# Mutating a nanobody against a RelE/ParE family toxin

The surface this nanobody covers belongs to a bacterial type II toxin-antitoxin system RelE/ParE family toxin. It takes in a strand near the N-terminus and the helical stretches that follow, where isoleucines and leucines lie among arginines and glutamates.

Target sequence: MPYEIVLTVEAIGDLRNLRADLRSKARSAIETYLRYEPMKVSKSRIKRLRGLLHPEYRLRVDELRVFYDIRENTVEVLAIVPKSEAEDWLEQNGEADEGSNSERSSE

Starting nanobody: DVQLVESGGGLVQPGGSLRLSCVASGFFFDLFRMGWVRQAPGKGLEWVSEISSFGNTYYADSVKGRFAISRDNAKNTLYLQMNRLKPEDTAVYYCARGELRRGEIDYAGQGTQVTVSS

A model of the two together, with the target as the first chain:
Amino acid sequence: MPYEIVLTVEAIGDLRNLRADLRSKARSAIETYLRYEPMKVSKSRIKRLRGLLHPEYRLRVDELRVFYDIRENTVEVLAIVPKSEAEDWLEQNGEADEGSNSERSSE
Amino acid sequence: DVQLVESGGGLVQPGGSLRLSCVASGFFFDLFRMGWVRQAPGKGLEWVSEISSFGNTYYADSVKGRFAISRDNAKNTLYLQMNRLKPEDTAVYYCARGELRRGEIDYAGQGTQVTVSS
């Protein structure tokens, strides 16, 4: 059963700000990798972001990073940012579970 | 400016079919949830169907199995195929952008009349 994909207001804005070819690539990758197996961790595509309540996962699309959560049968896409901005985005927007970045870094 | 233009309504006999279309402009159509709501004479708005930006479809119980929503993102067009129409399907049908199952309508068109009568 395919997951429902929901784009937040921020994610919609991120997609609107991309060049058309990057927007098309991002949308295609979200559909290809997140509709059926959004939790299938891999080296090159999907990573579980341990130590965070949100976002739970990251999808890699070339130079882009797609941050998302999974609830029941829904993938909620929170943001789509360049890899050069990904750490800053996580620090500003991520919700840590138990501790600081130092705990996450030691893992 | 956001515009939603419905077409395809008309008069049909019970058991007949109609296909509604909605052409969208003024926004990136493929990024938004779309759907149909309807208003029968003297009644409030009733949610009919919704389709997500990635193609998941949802229907009100009253139309399940009879209606089929679809979208063509390349043409910025939303469709509603209505089969086995009943007199109680008589209404103005509105194309809408929003979280329609939750009652949240961002934009709606001016509507197209569907009349099911012998």

The target's strand runs from Glu4 to Leu7, and its helices contribute Ile12, Leu15, Arg16, Arg23, Arg27, Ile30, Glu31 and Arg35. Numbering is sequential along each chain, with no antibody scheme. Each design carries one mutation relative to the parent, meaning the best design so far. All structures and binding outcomes here are computed predictions, not measurements.

1. Adding tyrosine in place of Phe32 to the binder should make binding tighter. Both rings rest against target Ile12, but the new hydroxyl also hydrogen-bonds to target Arg16, and binder Leu31 now reaches Ile12 as well. The gain may come from adding these contacts without giving up the ring. This design becomes the parent.

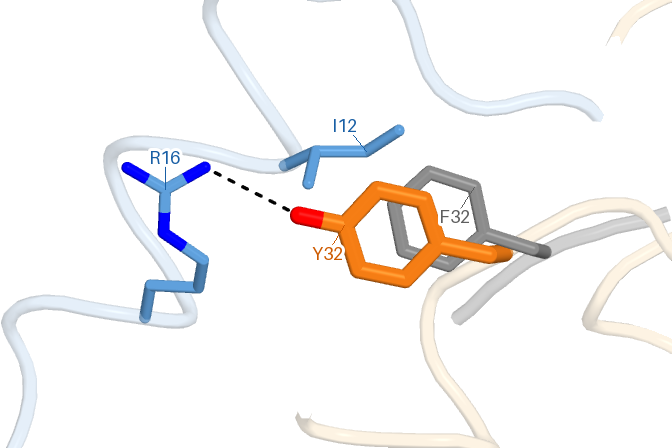
Tyrosine (orange) in place of binder Phe32 (gray), with target Ile12 and Arg16 in blue. In every panel, a dashed line is a polar contact in that particular model; the discussion ignores those that don't recur across predictions.

2. Here aspartate in place of Phe28 sharply lowers predicted binding. The phenylalanine lies against target Arg16 and Arg23, and the mutant cannot be placed reliably on the target. An acid might seem a natural partner for arginines, but their long stems and flat ends also offer a surface that probably suits a ring. The parent stays.

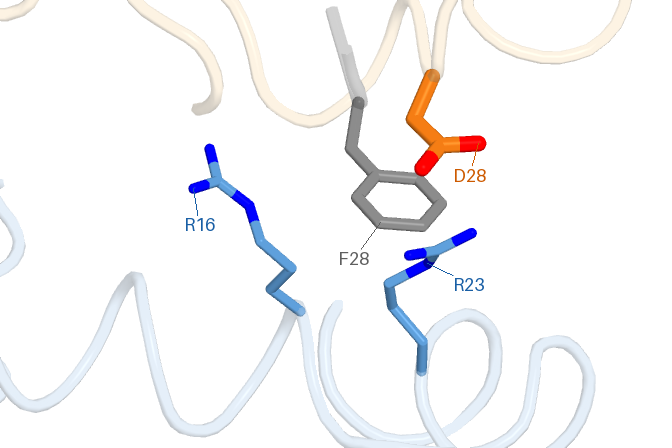
Aspartate in place of binder Phe28, with target Arg16 and Arg23.

3. Glutamate in place of Asp30 is likely, relative to the parent, detrimental to binding. Aspartate packs against target Arg27 and forms both a salt bridge and a backbone hydrogen bond with it. Glutamate keeps the packing and hydrogen bond, but its salt bridge goes to target Arg23. The shorter acid's pairing seems the more useful, and Asp30 is kept.

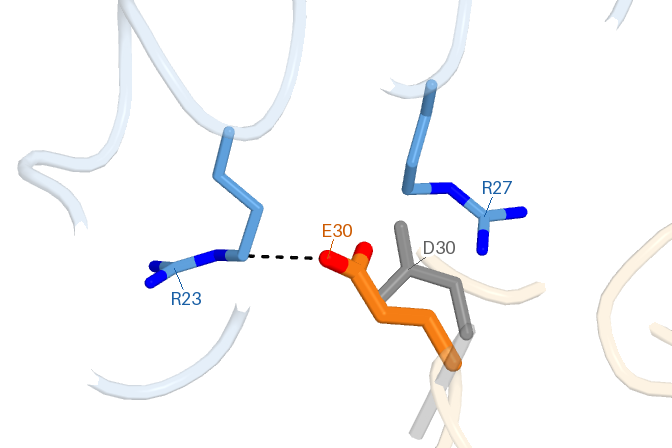
Glutamate in place of binder Asp30, with target Arg23 and Arg27.

4. The design with tryptophan in place of Ser53 looks, in the prediction, like a much worse binder than the parent. Serine sits close enough to target Arg27 for a backbone hydrogen bond, and there may be no room there for an indole. No dependable bound structure emerges to confirm this, and the mutation is dropped.

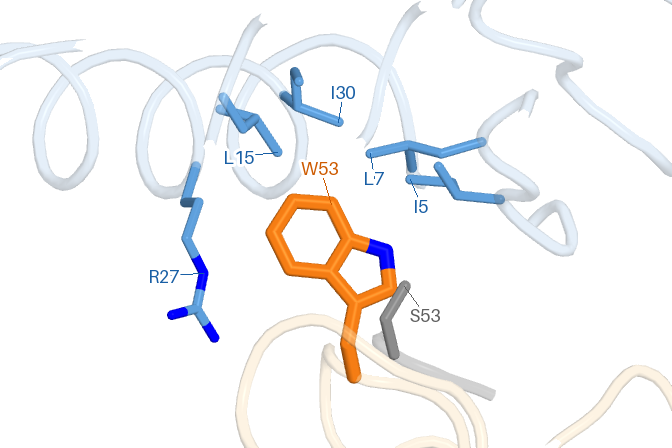
Tryptophan in place of binder Ser53, with target Ile5, Leu7, Leu15, Arg27 and Ile30.

5. Putting leucine in place of Tyr32 should make binding far weaker. Tyrosine touches target Ile12 and hydrogen-bonds to target Arg16. Leucine has neither the flat ring nor the hydroxyl, which could account for the loss, although its own contacts are uncertain. Tyr32 stays.

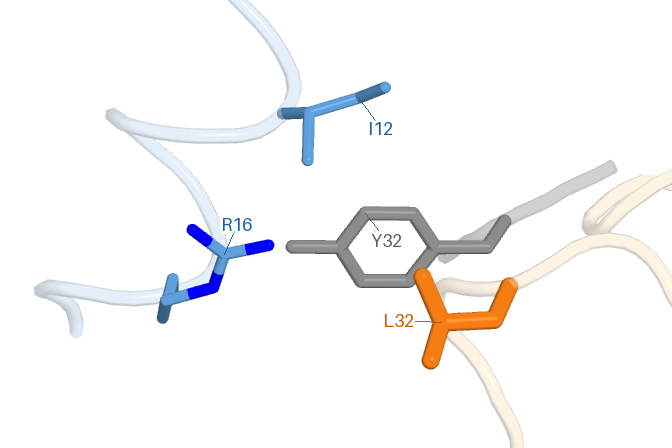
Leucine in place of binder Tyr32, with target Ile12 and Arg16.

6. Here leucine in place of Phe54 greatly lowers expected binding. The phenylalanine spans the target's strand and helix, touching Ile5, Leu7, Arg27 and Ile30, with a backbone hydrogen bond to Arg35. The leucine design has no trustworthy placement and is discarded. Hydrophobicity alone appears insufficient at this position.

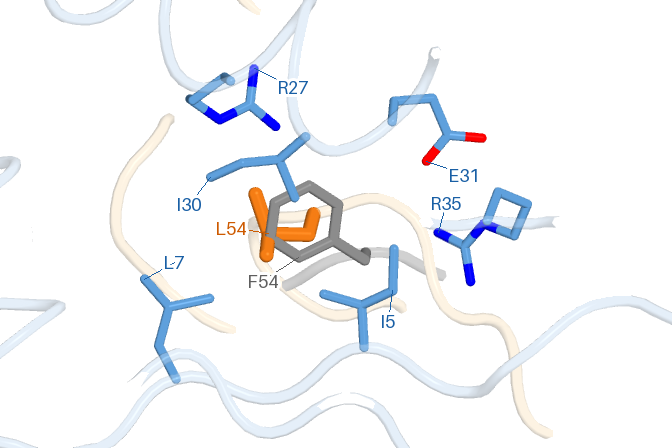
Leucine in place of binder Phe54, with target Ile5, Leu7, Arg27, Ile30, Glu31 and Arg35.

7. Tryptophan in place of Tyr32 is likely detrimental to binding, so the parent stands. The modelled complex is too uncertain to show what replaces tyrosine's contacts with target Ile12 and Arg16. The loss is smaller than with leucine, suggesting that an aromatic side chain helps but a single ring fits better.

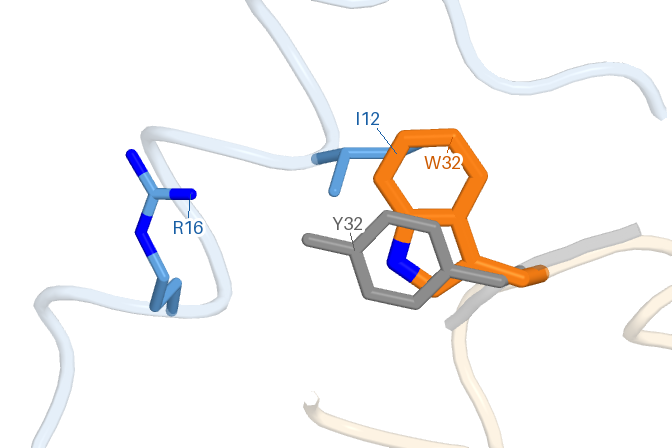
Tryptophan in place of binder Tyr32, with target Ile12 and Arg16.

8. The design with tyrosine in place of Asp30 is predicted to be a far worse binder than the parent and is set aside. Its position on the target is unresolved, but a bulky neutral ring cannot reproduce the salt bridge to target Arg27. As with glutamate, losing that pairing is a plausible cause.

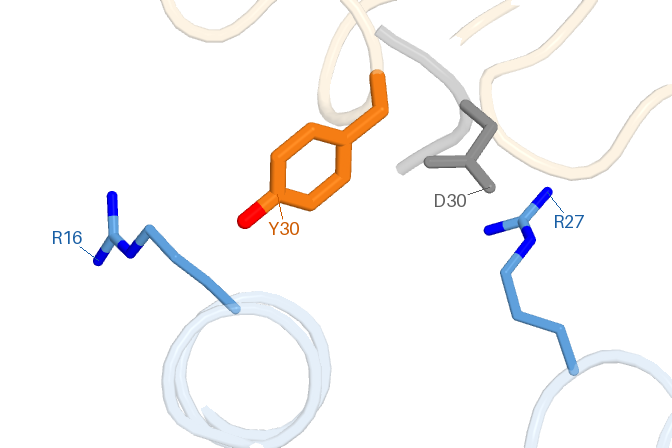
Tyrosine in place of binder Asp30, with target Arg16 and Arg27.

9. Introducing histidine in place of Phe54 should make binding much weaker. Histidine is aromatic, but its smaller, polar ring is presumably a poor match for target Ile5, Leu7 and Ile30, which phenylalanine covers. The prediction settles on no clear binding arrangement, and Phe54 remains.

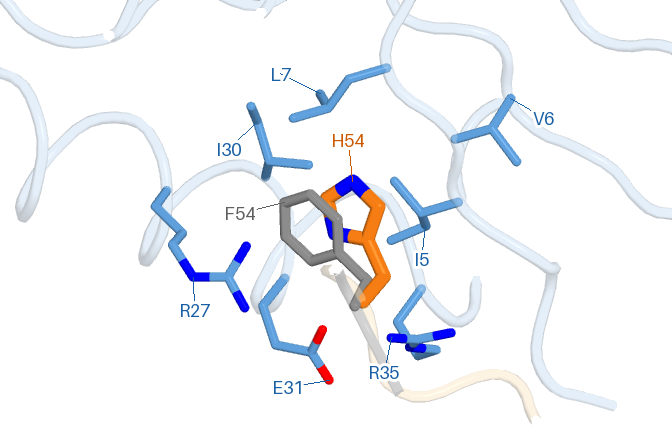
Histidine in place of binder Phe54, laid onto the parent's pose, with target residues including Ile5, Leu7, Arg27 and Ile30.

10. Here arginine in place of Phe54 steeply lowers computed binding. The new contacts cannot be read with confidence. A flexible, positive side chain would probably sit badly on the hydrophobic patch the ring occupies, especially with target Arg27 and Arg35 nearby. The parent is unchanged.

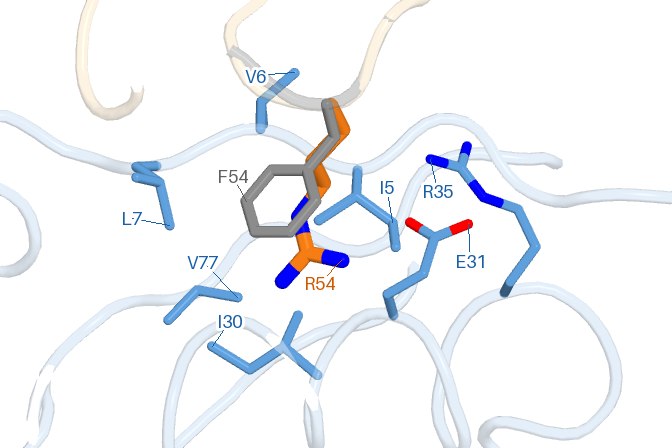
Arginine in place of binder Phe54, laid onto the parent's pose, with target residues including Ile5, Leu7, Ile30 and Arg35.

11. Alanine in place of Ser53 is likely, relative to the parent, beneficial for binding. Both residues make the same backbone hydrogen bond to target Arg27, so the contacts do not explain the gain. One possibility is that a small side chain with more nonpolar character suits this spot. The new parent carries Tyr32 and Ala53.

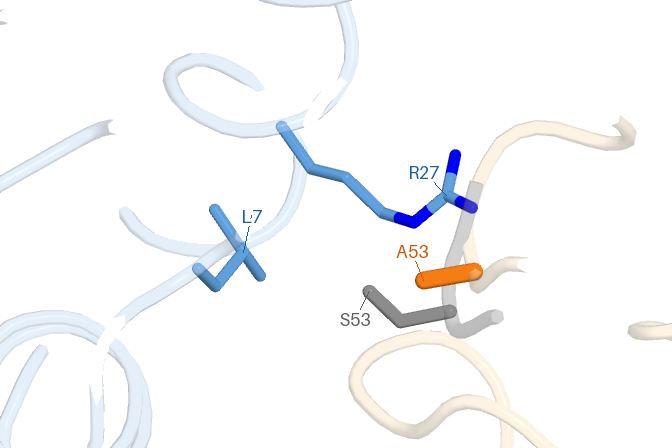
Alanine in place of binder Ser53, with target Leu7 and Arg27.

12. The design with tyrosine in place of Phe28 looks, as modelled, like neither a better nor a worse binder than the parent. Either ring lies against target Arg16 and Arg23, and the hydroxyl finds no new partner. The ring seems to be what matters, and Phe28 is retained.

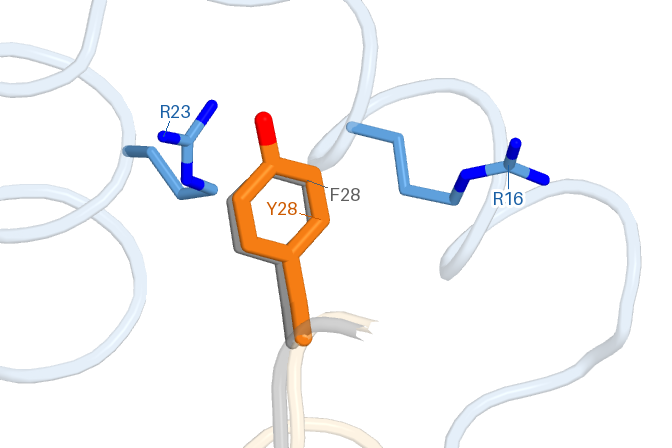
Tyrosine in place of binder Phe28, with target Arg16 and Arg23.

13. Adding histidine in place of Arg33 to the binder should make binding far weaker. Arginine forms a salt bridge with Glu4 on the target's strand, whereas histidine only grazes target Val6. Shorter and mostly uncharged, it probably lacks both the reach and the charge for that pairing. Arg33 stays.

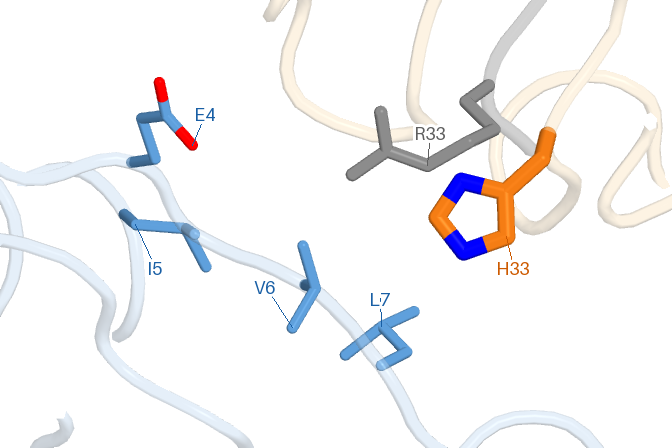
Histidine in place of binder Arg33, with target Glu4, Ile5, Val6 and Leu7.

14. Here valine in place of Phe54 lowers predicted binding by a wide margin. In the current parent, phenylalanine contacts target Ile5, Leu7, Arg27, Ile30 and Glu31. Valine is probably too short to bridge them, though it yields no reliable complex to inspect. The mutation is not kept.

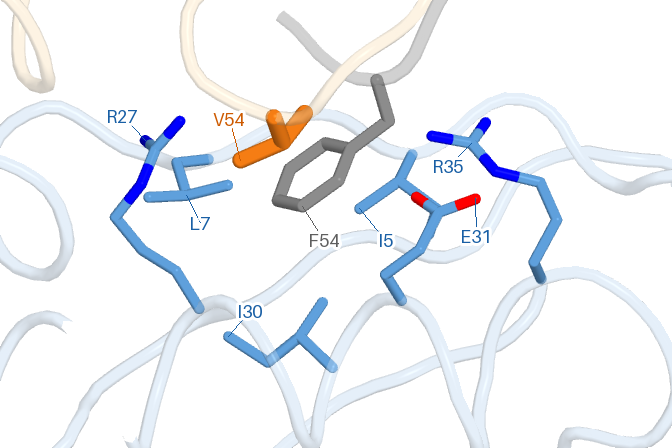
Valine in place of binder Phe54, with target Ile5, Leu7, Arg27, Ile30, Glu31 and Arg35.

15. Aspartate in place of Phe28, now in the parent carrying Ala53, is again likely very detrimental to binding. The ring that rests on target Arg16 and Arg23 is gone, and the binder's placement is once more uncertain. The gain at position 53 apparently cannot compensate, so the parent stands.

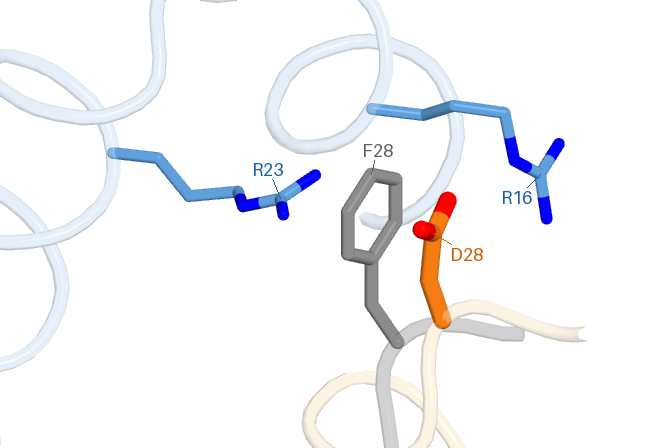
Aspartate in place of binder Phe28, with target Arg16 and Arg23.

16. The design with threonine in place of Ala53 is expected to bind about as well as the parent. The backbone hydrogen bond to target Arg27 persists. Binder Ser52 gains contact with target Glu4, and binder Asn56 a hydrogen bond to target Arg35, without a net benefit. Threonine and alanine both have a methyl group that serine lacks, which may matter more than the hydroxyl. Ala53 is kept.

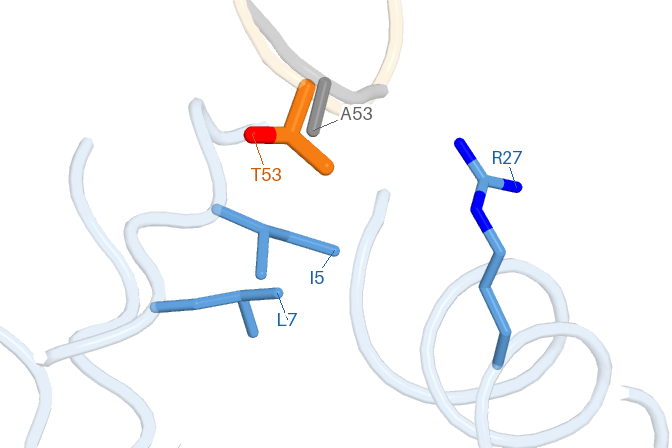
Threonine in place of binder Ala53, with target Ile5, Leu7 and Arg27.

17. Putting histidine in place of Tyr58 should make binding tighter. Both side chains lie against target Glu4 and hydrogen-bond to it, leaving no change in contacts to account for the result. The smaller ring may meet the acid at a better angle, or carry some positive charge beside it. His58 joins Tyr32 and Ala53 in the parent.

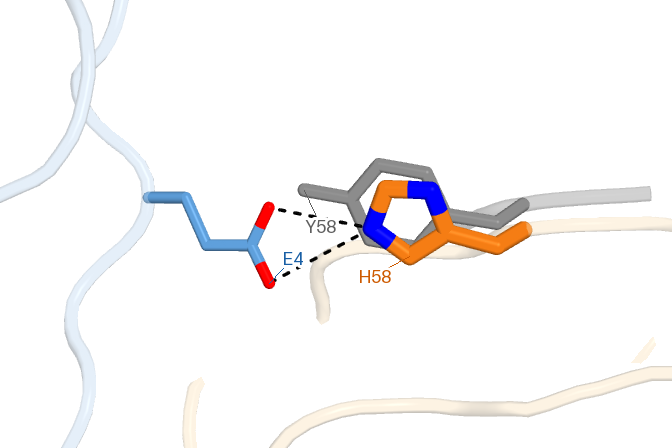
Histidine in place of binder Tyr58, with target Glu4.

18. Here tryptophan in place of Leu31 greatly lowers predicted binding. Leucine touches target Ile12 and Leu15; tryptophan leaves Ile12 and meets target Leu7, Leu15, Ala26, Arg27, Ile30 and Ile80. Elsewhere, binder Phe28 picks up target Leu15, binder Ser52 picks up target Glu4, and binder Phe54 trades packing against target Leu7 for Arg35. More contact need not mean a better fit: the indole may crowd Phe54 out of its preferred position. Leu31 stays.

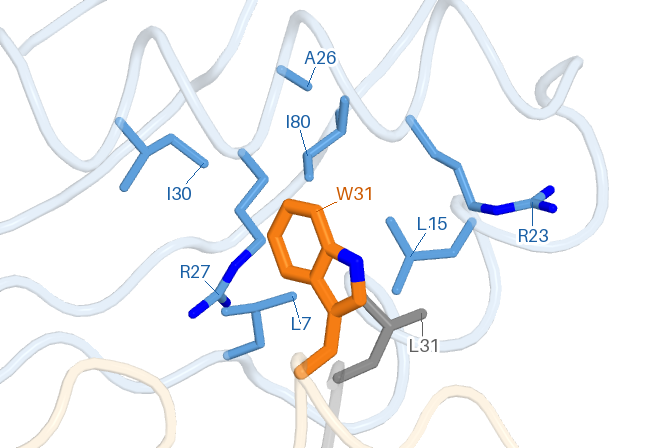
Tryptophan in place of binder Leu31, with target Leu7, Leu15, Arg23, Ala26, Arg27, Ile30 and Ile80.

The best overall is design 17, with tyrosine in place of Phe32, alanine in place of Ser53 and histidine in place of Tyr58. It is predicted to bind far better than the starting nanobody, and its interface is modelled with confidence.

Final nanobody: DVQLVESGGGLVQPGGSLRLSCVASGFFFDLYRMGWVRQAPGKGLEWVSEISAFGNTHYADSVKGRFAISRDNAKNTLYLQMNRLKPEDTAVYYCARGELRRGEIDYAGQGTQVTVSS

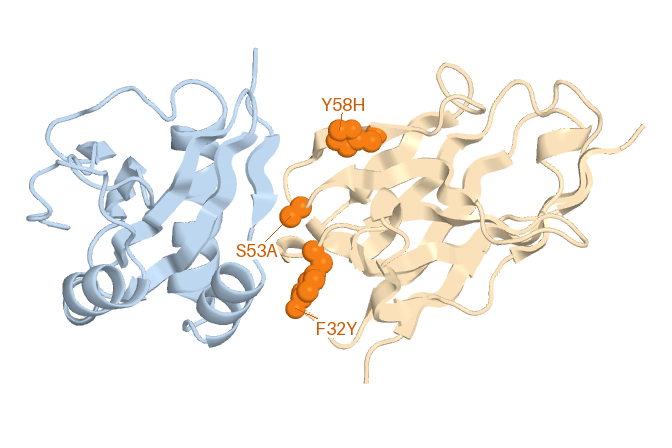
The whole final complex, with the target in pale blue, the binder in pale orange and the side chains that differ from the start as orange spheres.

Against this target, the predictions favor phenylalanine at binder position 54, covering the hydrophobic patch between strand and helix. They favor phenylalanine or tyrosine at 28, against target Arg16 and Arg23, and leucine at 31 with tyrosine at 32, against target Ile12. The hydrogen bond from binder Tyr32 to target Arg16 is absent from the final model, so it may not be the reason tyrosine is preferred.

Among the polar contacts, the predictions favor binder Asp30 paired with target Arg27, and binder Arg33 and His58 engaging target Glu4. Binder position 53 does best with a small side chain, alanine or threonine. The changes to avoid are smaller or charged replacements at 54, an acid at 28, leucine or tryptophan at 32, tryptophan at 31 or 53, and mutations that break or redirect either salt bridge.